Designing a nanobody against an Alteromonadaceae PBP domain protein

The target is a PBP domain-containing protein from Alteromonadaceae, possibly just one domain of it: MSRALFLVLFTLVCCPVRATDTVINILANETVNTEALSPAQVRLIFAGRTQFWPNGERVKVFVLPASNPTHTDFCRSVLQIYPYQLERIWQRITYSGQGDAPVIVTSVEDMVAKVAATPGSIGYVNFNGTPPEGTYLLQIGERE

The starting nanobody, numbered sequentially rather than by an antibody scheme: EVQLVESGGGLVQAGGSLRLSCVASGINIGSINVAWYRQPPGNERDWVATIWGDLLYYADSVKGRFTVSRDNAKNTLYLQMNSLEPEDTATYYCWDLNNDIWGQGTLVTVSS

Predicted structure:
Amino acid sequence: MSRALFLVLFTLVCCPVRATDTVINILANETVNTEALSPAQVRLIFAGRTQFWPNGERVKVFVLPASNPTHTDFCRSVLQIYPYQLERIWQRITYSGQGDAPVIVTSVEDMVAKVAATPGSIGYVNFNGTPPEGTYLLQIGERE
Amino acid sequence: EVQLVESGGGLVQAGGSLRLSCVASGINIGSINVAWYRQPPGNERDWVATIWGDLLYYADSVKGRFTVSRDNAKNTLYLQMNSLEPEDTATYYCWDLNNDIWGQGTLVTVSS
Repeated sequence: MSRALFLVLFTLVCCPVRATDTVINILANETVNTEALSPAQVRLIFAGRTQFWPNGERVKVFVLPASNPTHTDFCRSVLQIYPYQLERIWQRITYSGQGDAPVIVTSVEDMVAKVAATPGSIGYVNFNGTPPEGTYLLQIGERE
Repeated sequence: EVQLVESGGGLVQAGGSLRLSCVASGINIGSINVAWYRQPPGNERDWVATIWGDLLYYADSVKGRFTVSRDNAKNTLYLQMNSLEPEDTATYYCWDLNNDIWGQGTLVTVSS
């Protein structure tokens, strides 16, 4: 009993590659046909400071639940803020009635479905590769 | 209170040029996304051009003929319109995309 438990722990200690380096990608509806966004523009969009795309289409923001690790990774790696700071910004929008707070989806799968179905919408995912039908992966530029 | 006031409209011959101005008050024009729209007589408003962040976007119908710009020192958005056609006849509006505020418009008439 103790030897089997020891072997499992011993192998995990020697695993230098942990799947914690997940790349977060911005997922956009196909109607969001803009150039690559700067990190500052992404922050403004997810902070509710950008209400309209350049052609006047309304921005619709989808986010994962605060309990989802992909949401934490998005806040840390893309927005470079803590999740509670973003939550506080959204609470201000909700109480003031100024603009629309993000819509919380239930999962990454739900994120993909909602973004694909909603013109003007944007969200994020924790995978790479071919974007799902009706969507594209929106590039984040290097300039602030 | 945020206000946008358009000016520079008038009567111009086909092939001519005109520059429209939109003066902002109550907000800095350089800190917002701003656009030009137009409403032809008897029709709906059509998008013309937008300054979105530091990027410029144009409707296909005006690309190469119209140039949008702003002068932050004068708190003014401009629309330079060249090679005007009778189809460009419309009331031109500026729009503050951040506050969802429109100006009252300025009429441009292009005669053939």

Every structure and binding effect described here is a computed prediction, not a measurement.

1. Q: What does Y57E do in the binder's CDR2?

A: It is expected to reduce affinity sharply. The binder's Y57 hydrogen-bonds to target T34 and rests against target P54. With glutamate, the complex can no longer be modelled reliably. Aromatic rings make good partners for proline, and a shorter, charged side chain is probably a poor substitute. The starting design remains the current lead.

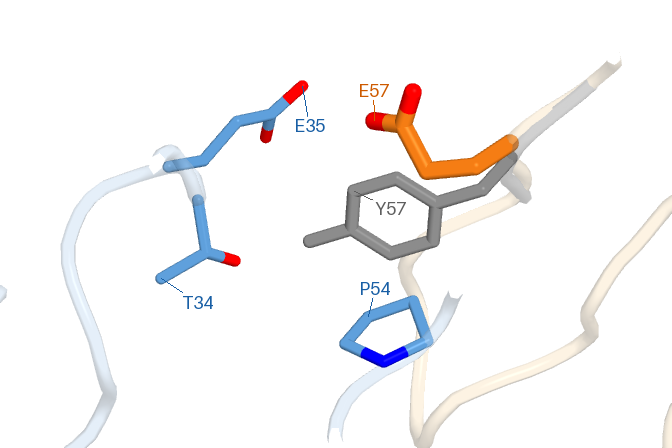
Y57E laid onto the earlier design's pose near target T34, E35 and P54, with the old side chain gray, the new one orange and target residues blue. Each close-up shows one of several predicted models, with close polar atoms joined by dashes; the text goes by what most predictions agree on, which may be fewer bonds.

2. Q: How does S31L fare in CDR1?

A: Predicted affinity stays about the same. Neither serine nor leucine keeps steady contact with the target here, although binder Y57 picks up a hydrogen bond to the backbone of target E35. The swap is not kept.

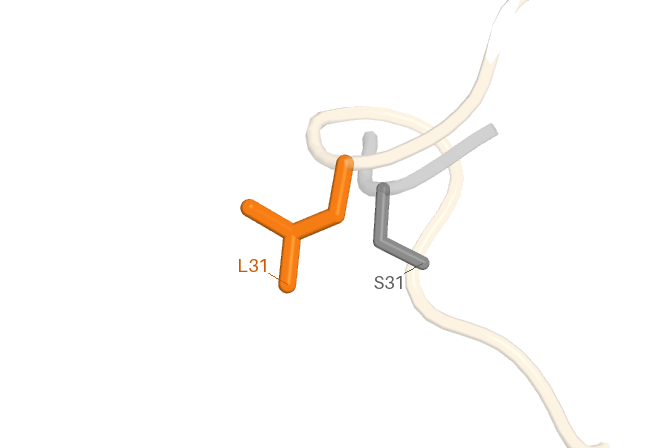
Close-up of S31L, with no target residue near enough to be drawn.

3. Q: What about T50R+Y57F, both in CDR2?

A: Together they are expected to reduce affinity greatly, and no trustworthy pose emerges. In the current lead, binder T50 sits against target P54 and hydrogen-bonds to its backbone. Arginine may be too long for that spot, while phenylalanine lacks the hydroxyl of binder Y57. Either could be responsible, and both are dropped.

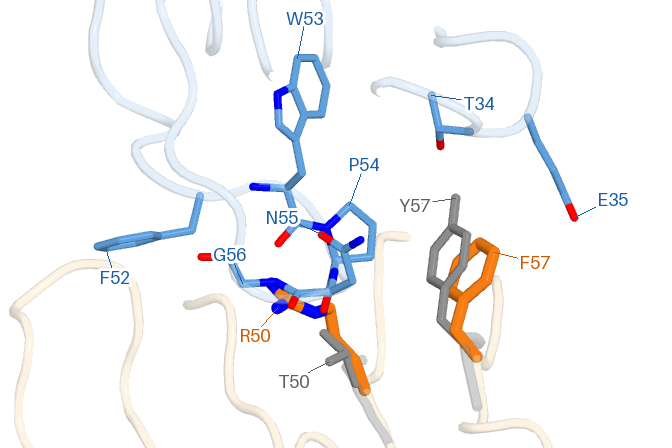
T50R+Y57F laid onto the earlier design's pose, beside target T34, E35 and the stretch from F52 to G56.

4. Q: What comes of N33I+L97M+N98Y+D100H, spanning CDR1 and CDR3?

A: A large reduction in affinity is expected, so the current lead stands. Before the swaps, binder L97 and D100 lie against target F52, the backbone of binder N98 hydrogen-bonds to target Q51, and binder N33 only grazes target T50. The candidate has no dependable pose, and the loss cannot be pinned on any one swap.

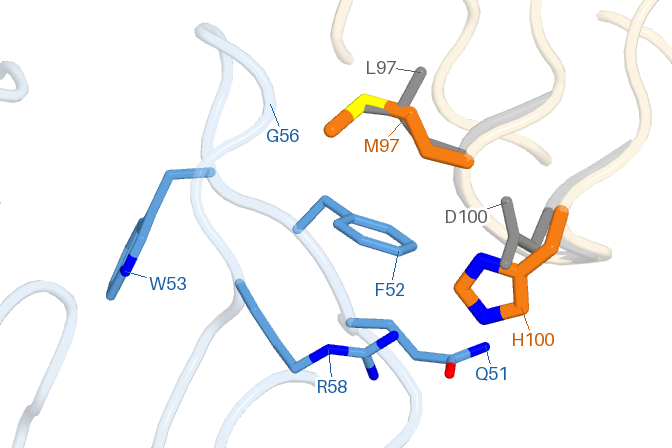
L97M and D100H laid onto the earlier design's pose, near target Q51, F52, W53 and R58.

5. Q: What happens with L97V alone in CDR3?

A: This small swap is expected to reduce affinity steeply and is set aside. The binder's leucine presses against the ring of target F52, whereas the valine version cannot be placed with confidence. Valine is also hydrophobic, but it is shorter and branches nearer the backbone, which suggests that the exact shape matters.

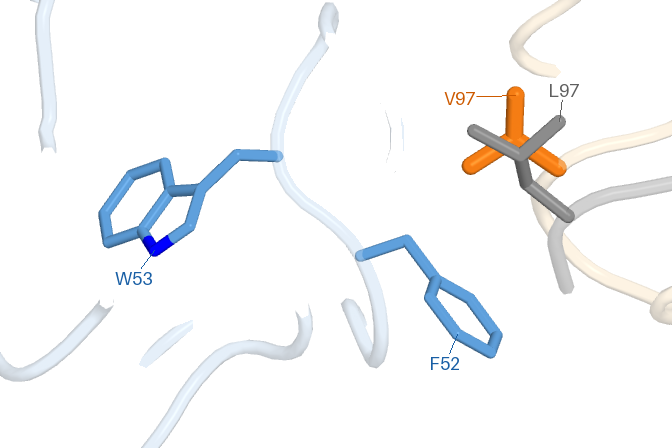
Close-up of L97V with target F52 and W53.

6. Q: How does D100Y play out in the same loop?

A: Expected affinity falls a long way. Like the aspartate, the binder's tyrosine touches target F52, and it adds a hydrogen bond to target Q51. However, binder W95 loses contact with target G56, and binder N98 loses its backbone bond to target Q51. The ring may gain its contact by unsettling its neighbours. The aspartate stays.

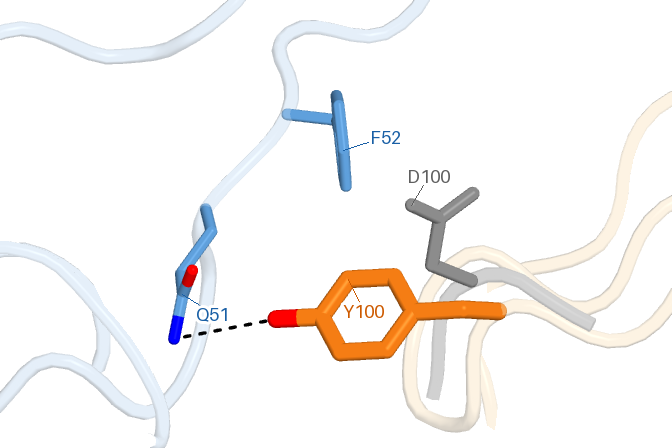
Close-up of D100Y with target Q51 and F52.

7. Q: What is the effect of N33H+T50M+W52M+L97W, across all three CDRs?

A: The set is expected to reduce affinity heavily and is discarded. Binder W52 normally nestles among target L37, T50, W53 and P54, and hydrogen-bonds to the backbone of target F52. Methionine offers neither its broad ring nor its NH donor. The other swaps alter binder residues beside target T50, P54 and F52, though, and without a credible pose the cause stays open.

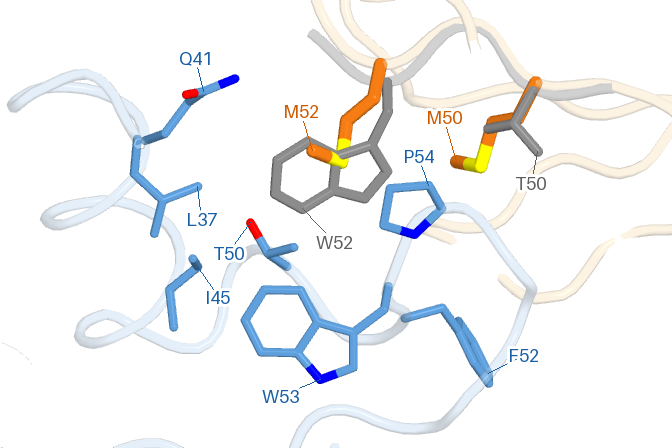
W52M and T50M laid onto the earlier design's pose, among target L37, T50, F52, W53 and P54.

8. Q: And W52F+D100Q, in CDR2 and CDR3?

A: The pair is expected to reduce affinity substantially. The binder's new phenylalanine keeps the tryptophan's nonpolar contacts, but the hydrogen bond to target F52 goes and a backbone bond to target Q41 appears. Binder Q100 still touches target F52. Elsewhere, binder Y57, W95 and N98 lose their links to target T34, G56 and Q51, respectively. The W95 and N98 losses echo D100Y, so the missing tryptophan may be only part of the problem. Neither swap is kept.

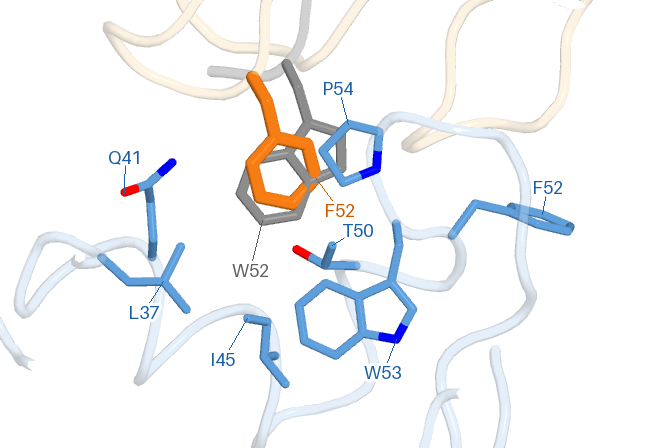
Close-up of W52F with target L37, Q41, T50, F52, W53 and P54.

9. Q: What does G53D bring to CDR2?

A: It is expected to enhance affinity, and this candidate becomes the current lead. The binder's glycine only brushes target Q41. Aspartate settles against that residue, hydrogen-bonds to both the backbone and side chain of target S38, and forms a salt bridge and a backbone hydrogen bond with target R143. A short carboxylate seems well suited to these donors just before a target helix. Meanwhile, binder Y57 switches its hydrogen bond from target T34 to the E35 backbone, and binder N98 lets go of target Q51.

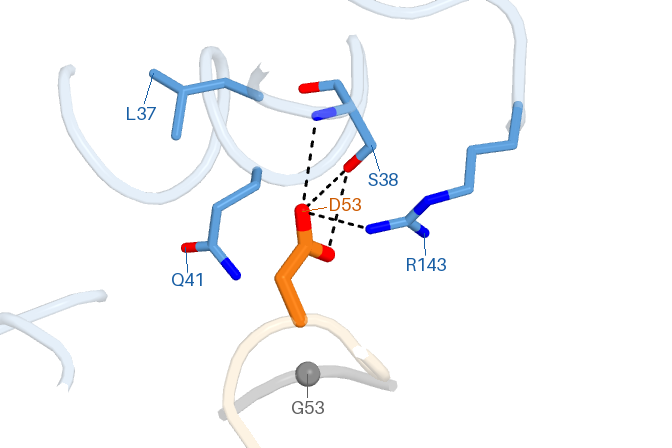
Close-up of G53D with target L37, S38, Q41 and R143.

10. Q: How about D54G, one position along?

A: Expected affinity is essentially unchanged. Aspartate and glycine both make only glancing contact with target R143, so the binder's side chain seems to contribute little in this pose. The current lead keeps D54.

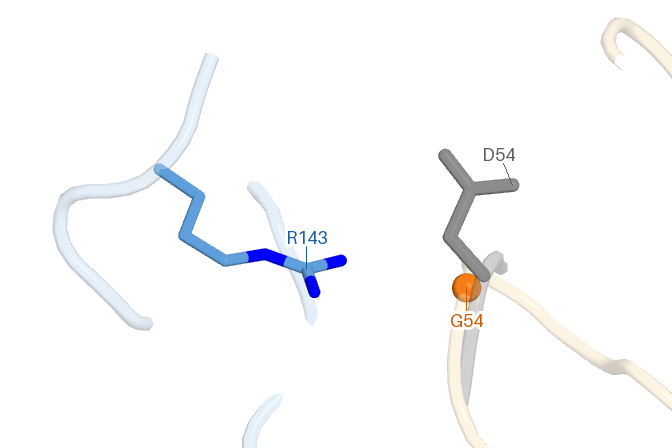
Close-up of D54G with target R143.

11. Q: Where does D53E+D54N+Y57L+L97A take the design?

A: Affinity is expected to drop steeply, and the current lead holds. Glutamate keeps the charge of binder D53 but may overshoot target S38. Leucine removes the binder's ring from target P54, and alanine leaves little to meet target F52. The loosely engaged binder D54 is the least likely culprit, but no convincing pose is available to check these guesses.

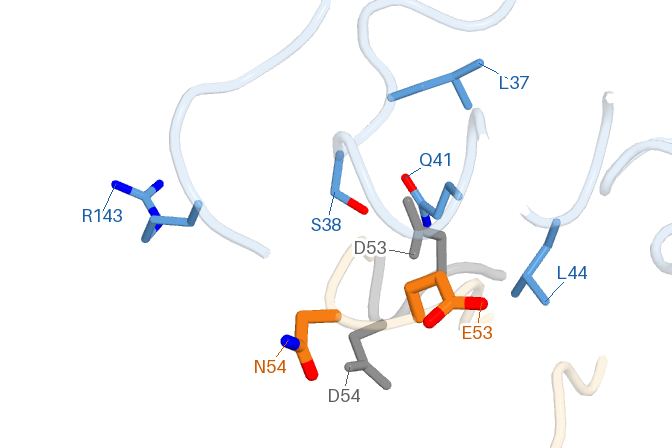
Close-up of D53E and D54N near target S38, Q41 and R143.

12. Q: What does S31L+V34I+L55K+N99S do?

A: The combination is expected to enhance affinity, and all four swaps enter the current lead. Binder K55 keeps the leucine's contact with target E35 and adds a hydrogen bond to the backbone of target A36. Lysine suits such an edge, with a stem for packing and a polar tip. Binder Y57 is also credited with packing against target E35, while binder D53 gives up its salt bridge to target R143. The other three positions make no steady contact before or after. Lysine is thus a plausible contributor, but it is not tested alone.

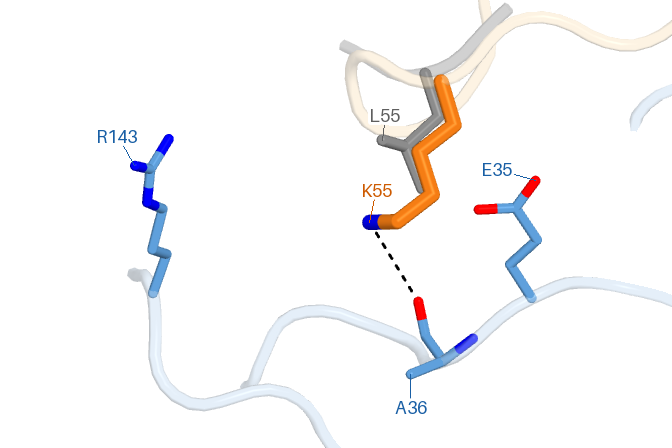
Close-up of L55K with target E35, A36 and R143.

13. Q: How does D53Q+Y57F fare?

A: A major reduction in affinity is expected, so both swaps are dropped. Binder Q53 touches and hydrogen-bonds to target Q41 but loses the aspartate's bonds to target S38. Binder F57 holds on to target P54 while losing target T34 and E35. Binder W52 and K55 also lose their packing with target Q41 and E35, respectively. The carboxylate and hydroxyl may both help seat CDR2, though their roles cannot be separated here.

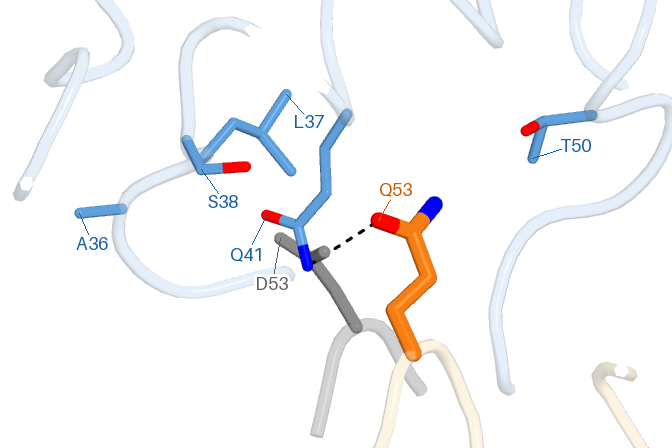
Close-up of D53Q with target L37, S38 and Q41.

14. Q: What follows from I29F+S99R, in CDR1 and CDR3?

A: These swaps are expected to enhance affinity, giving a new current lead. Neither old residue touches the target steadily. Now binder F29 skims target L44, and the backbone of binder R99 hydrogen-bonds to target Q51. Binder L31, previously out of contact, lies against A40, Q41 and L44 on a target helix, a good nonpolar match for leucine. In exchange, framework residues Y37 and W47 of the binder lose their hydrogen bonds to target N55 and P54. The gain may come from a reseating of the loops, with neither swap clearly responsible.

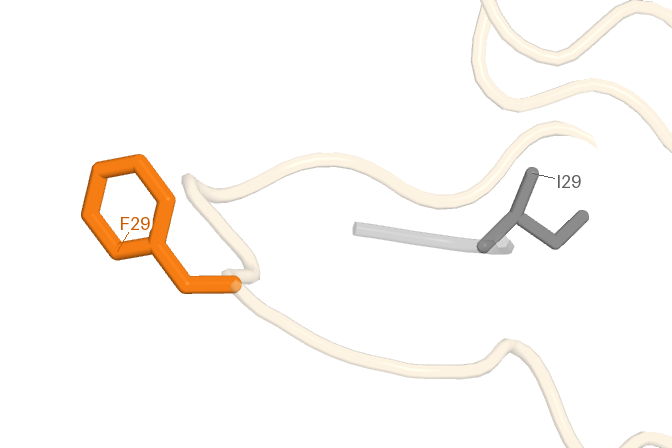
Close-up of I29F, with the old binder laid onto the new pose and no target residue near enough to be drawn.

15. Q: What does L31I change in CDR1?

A: Predicted affinity hardly moves. The binder's isoleucine meets target A40, Q41 and L44 just as leucine does, so this patch appears to accept either shape. Leucine stays.

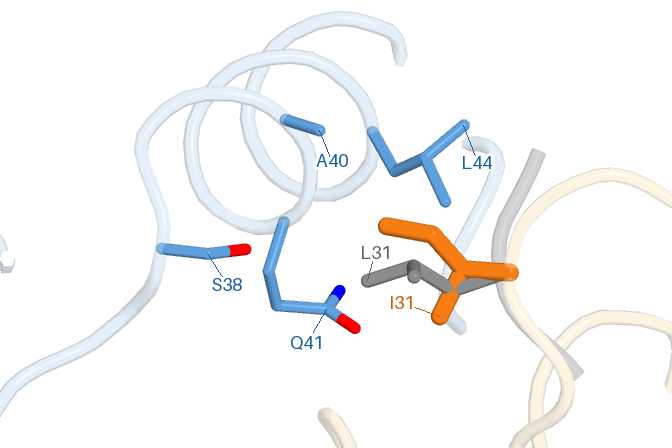
Close-up of L31I with target S38, A40, Q41 and L44.

16. Q: What results from D53G+K55N+L97K+R99N?

A: They are expected to reduce affinity greatly, and none is kept. Binder G53 forfeits the bonds to target S38, and binder N99 loses target Q51, while binder N55 preserves the bond to target A36. Binder K97 still touches target F52, but trades the leucine's backbone pairing with target Q51 and F52 for bonds to the backbone of target W53 and P54. The pose shifts: binder W47 regains target P54, binder L31 and N33 leave target Q41, and binder W52 loses its bond to target F52. Undoing G53D probably accounts for part of the loss.

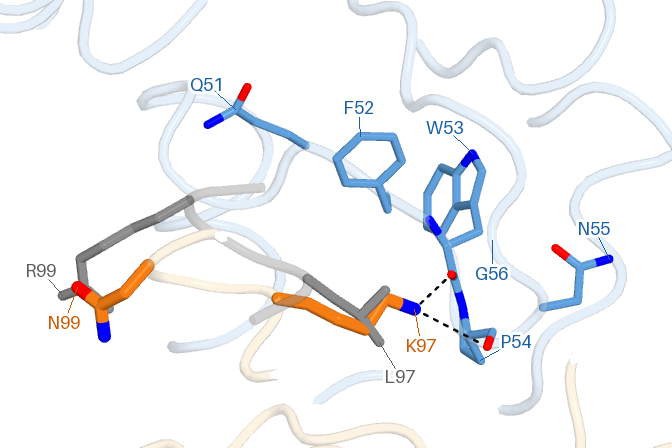
Close-up of L97K and R99N along target Q51 to G56.

The best design overall is candidate 14, which carries I29F+S31L+V34I+G53D+L55K+N99R and is expected to enhance affinity greatly over the start: EVQLVESGGGLVQAGGSLRLSCVASGINFGLINIAWYRQPPGNERDWVATIWDDKLYYADSVKGRFTVSRDNAKNTLYLQMNSLEPEDTATYYCWDLNRDIWGQGTLVTVSS

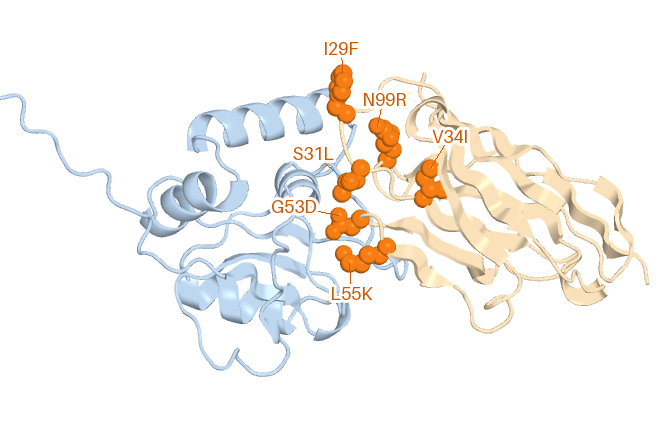
The whole final complex, with the target pale blue, the binder pale orange and side chains that differ from the start as orange spheres.

So what does this target want? The predictions favor a binder that grips the target loop from T50 to G56, in a final interface that is modelled with confidence. Binder W52 supplies a broad ring and a hydrogen bond, while binder T50 and Y57 meet target P54. Binder W95, L97 and D100 gather around target F52, with D100 also forming a salt bridge to target R58. The backbone of binder residues 97 to 99 bonds to target Q51.

Beside that core, the predictions favor a short acidic residue at binder position 53 for target S38, the only gain traced to a single swap. Once CDR1 reaches the target helix, leucine or isoleucine serves at binder position 31, with binder N33 bonding to target Q41. Lysine fits at binder position 55. Binder D54 ends up in a salt bridge with target R143, although it seemed dispensable earlier.

The predictions argue against glutamate at binder position 57, valine at 97 and tyrosine at 100. More broadly, every candidate that replaces binder T50, W52, D53, Y57, L97 or D100 fares much worse, though most change several residues at once. The predicted gains come from keeping that core and building outward from positions with few target contacts or none.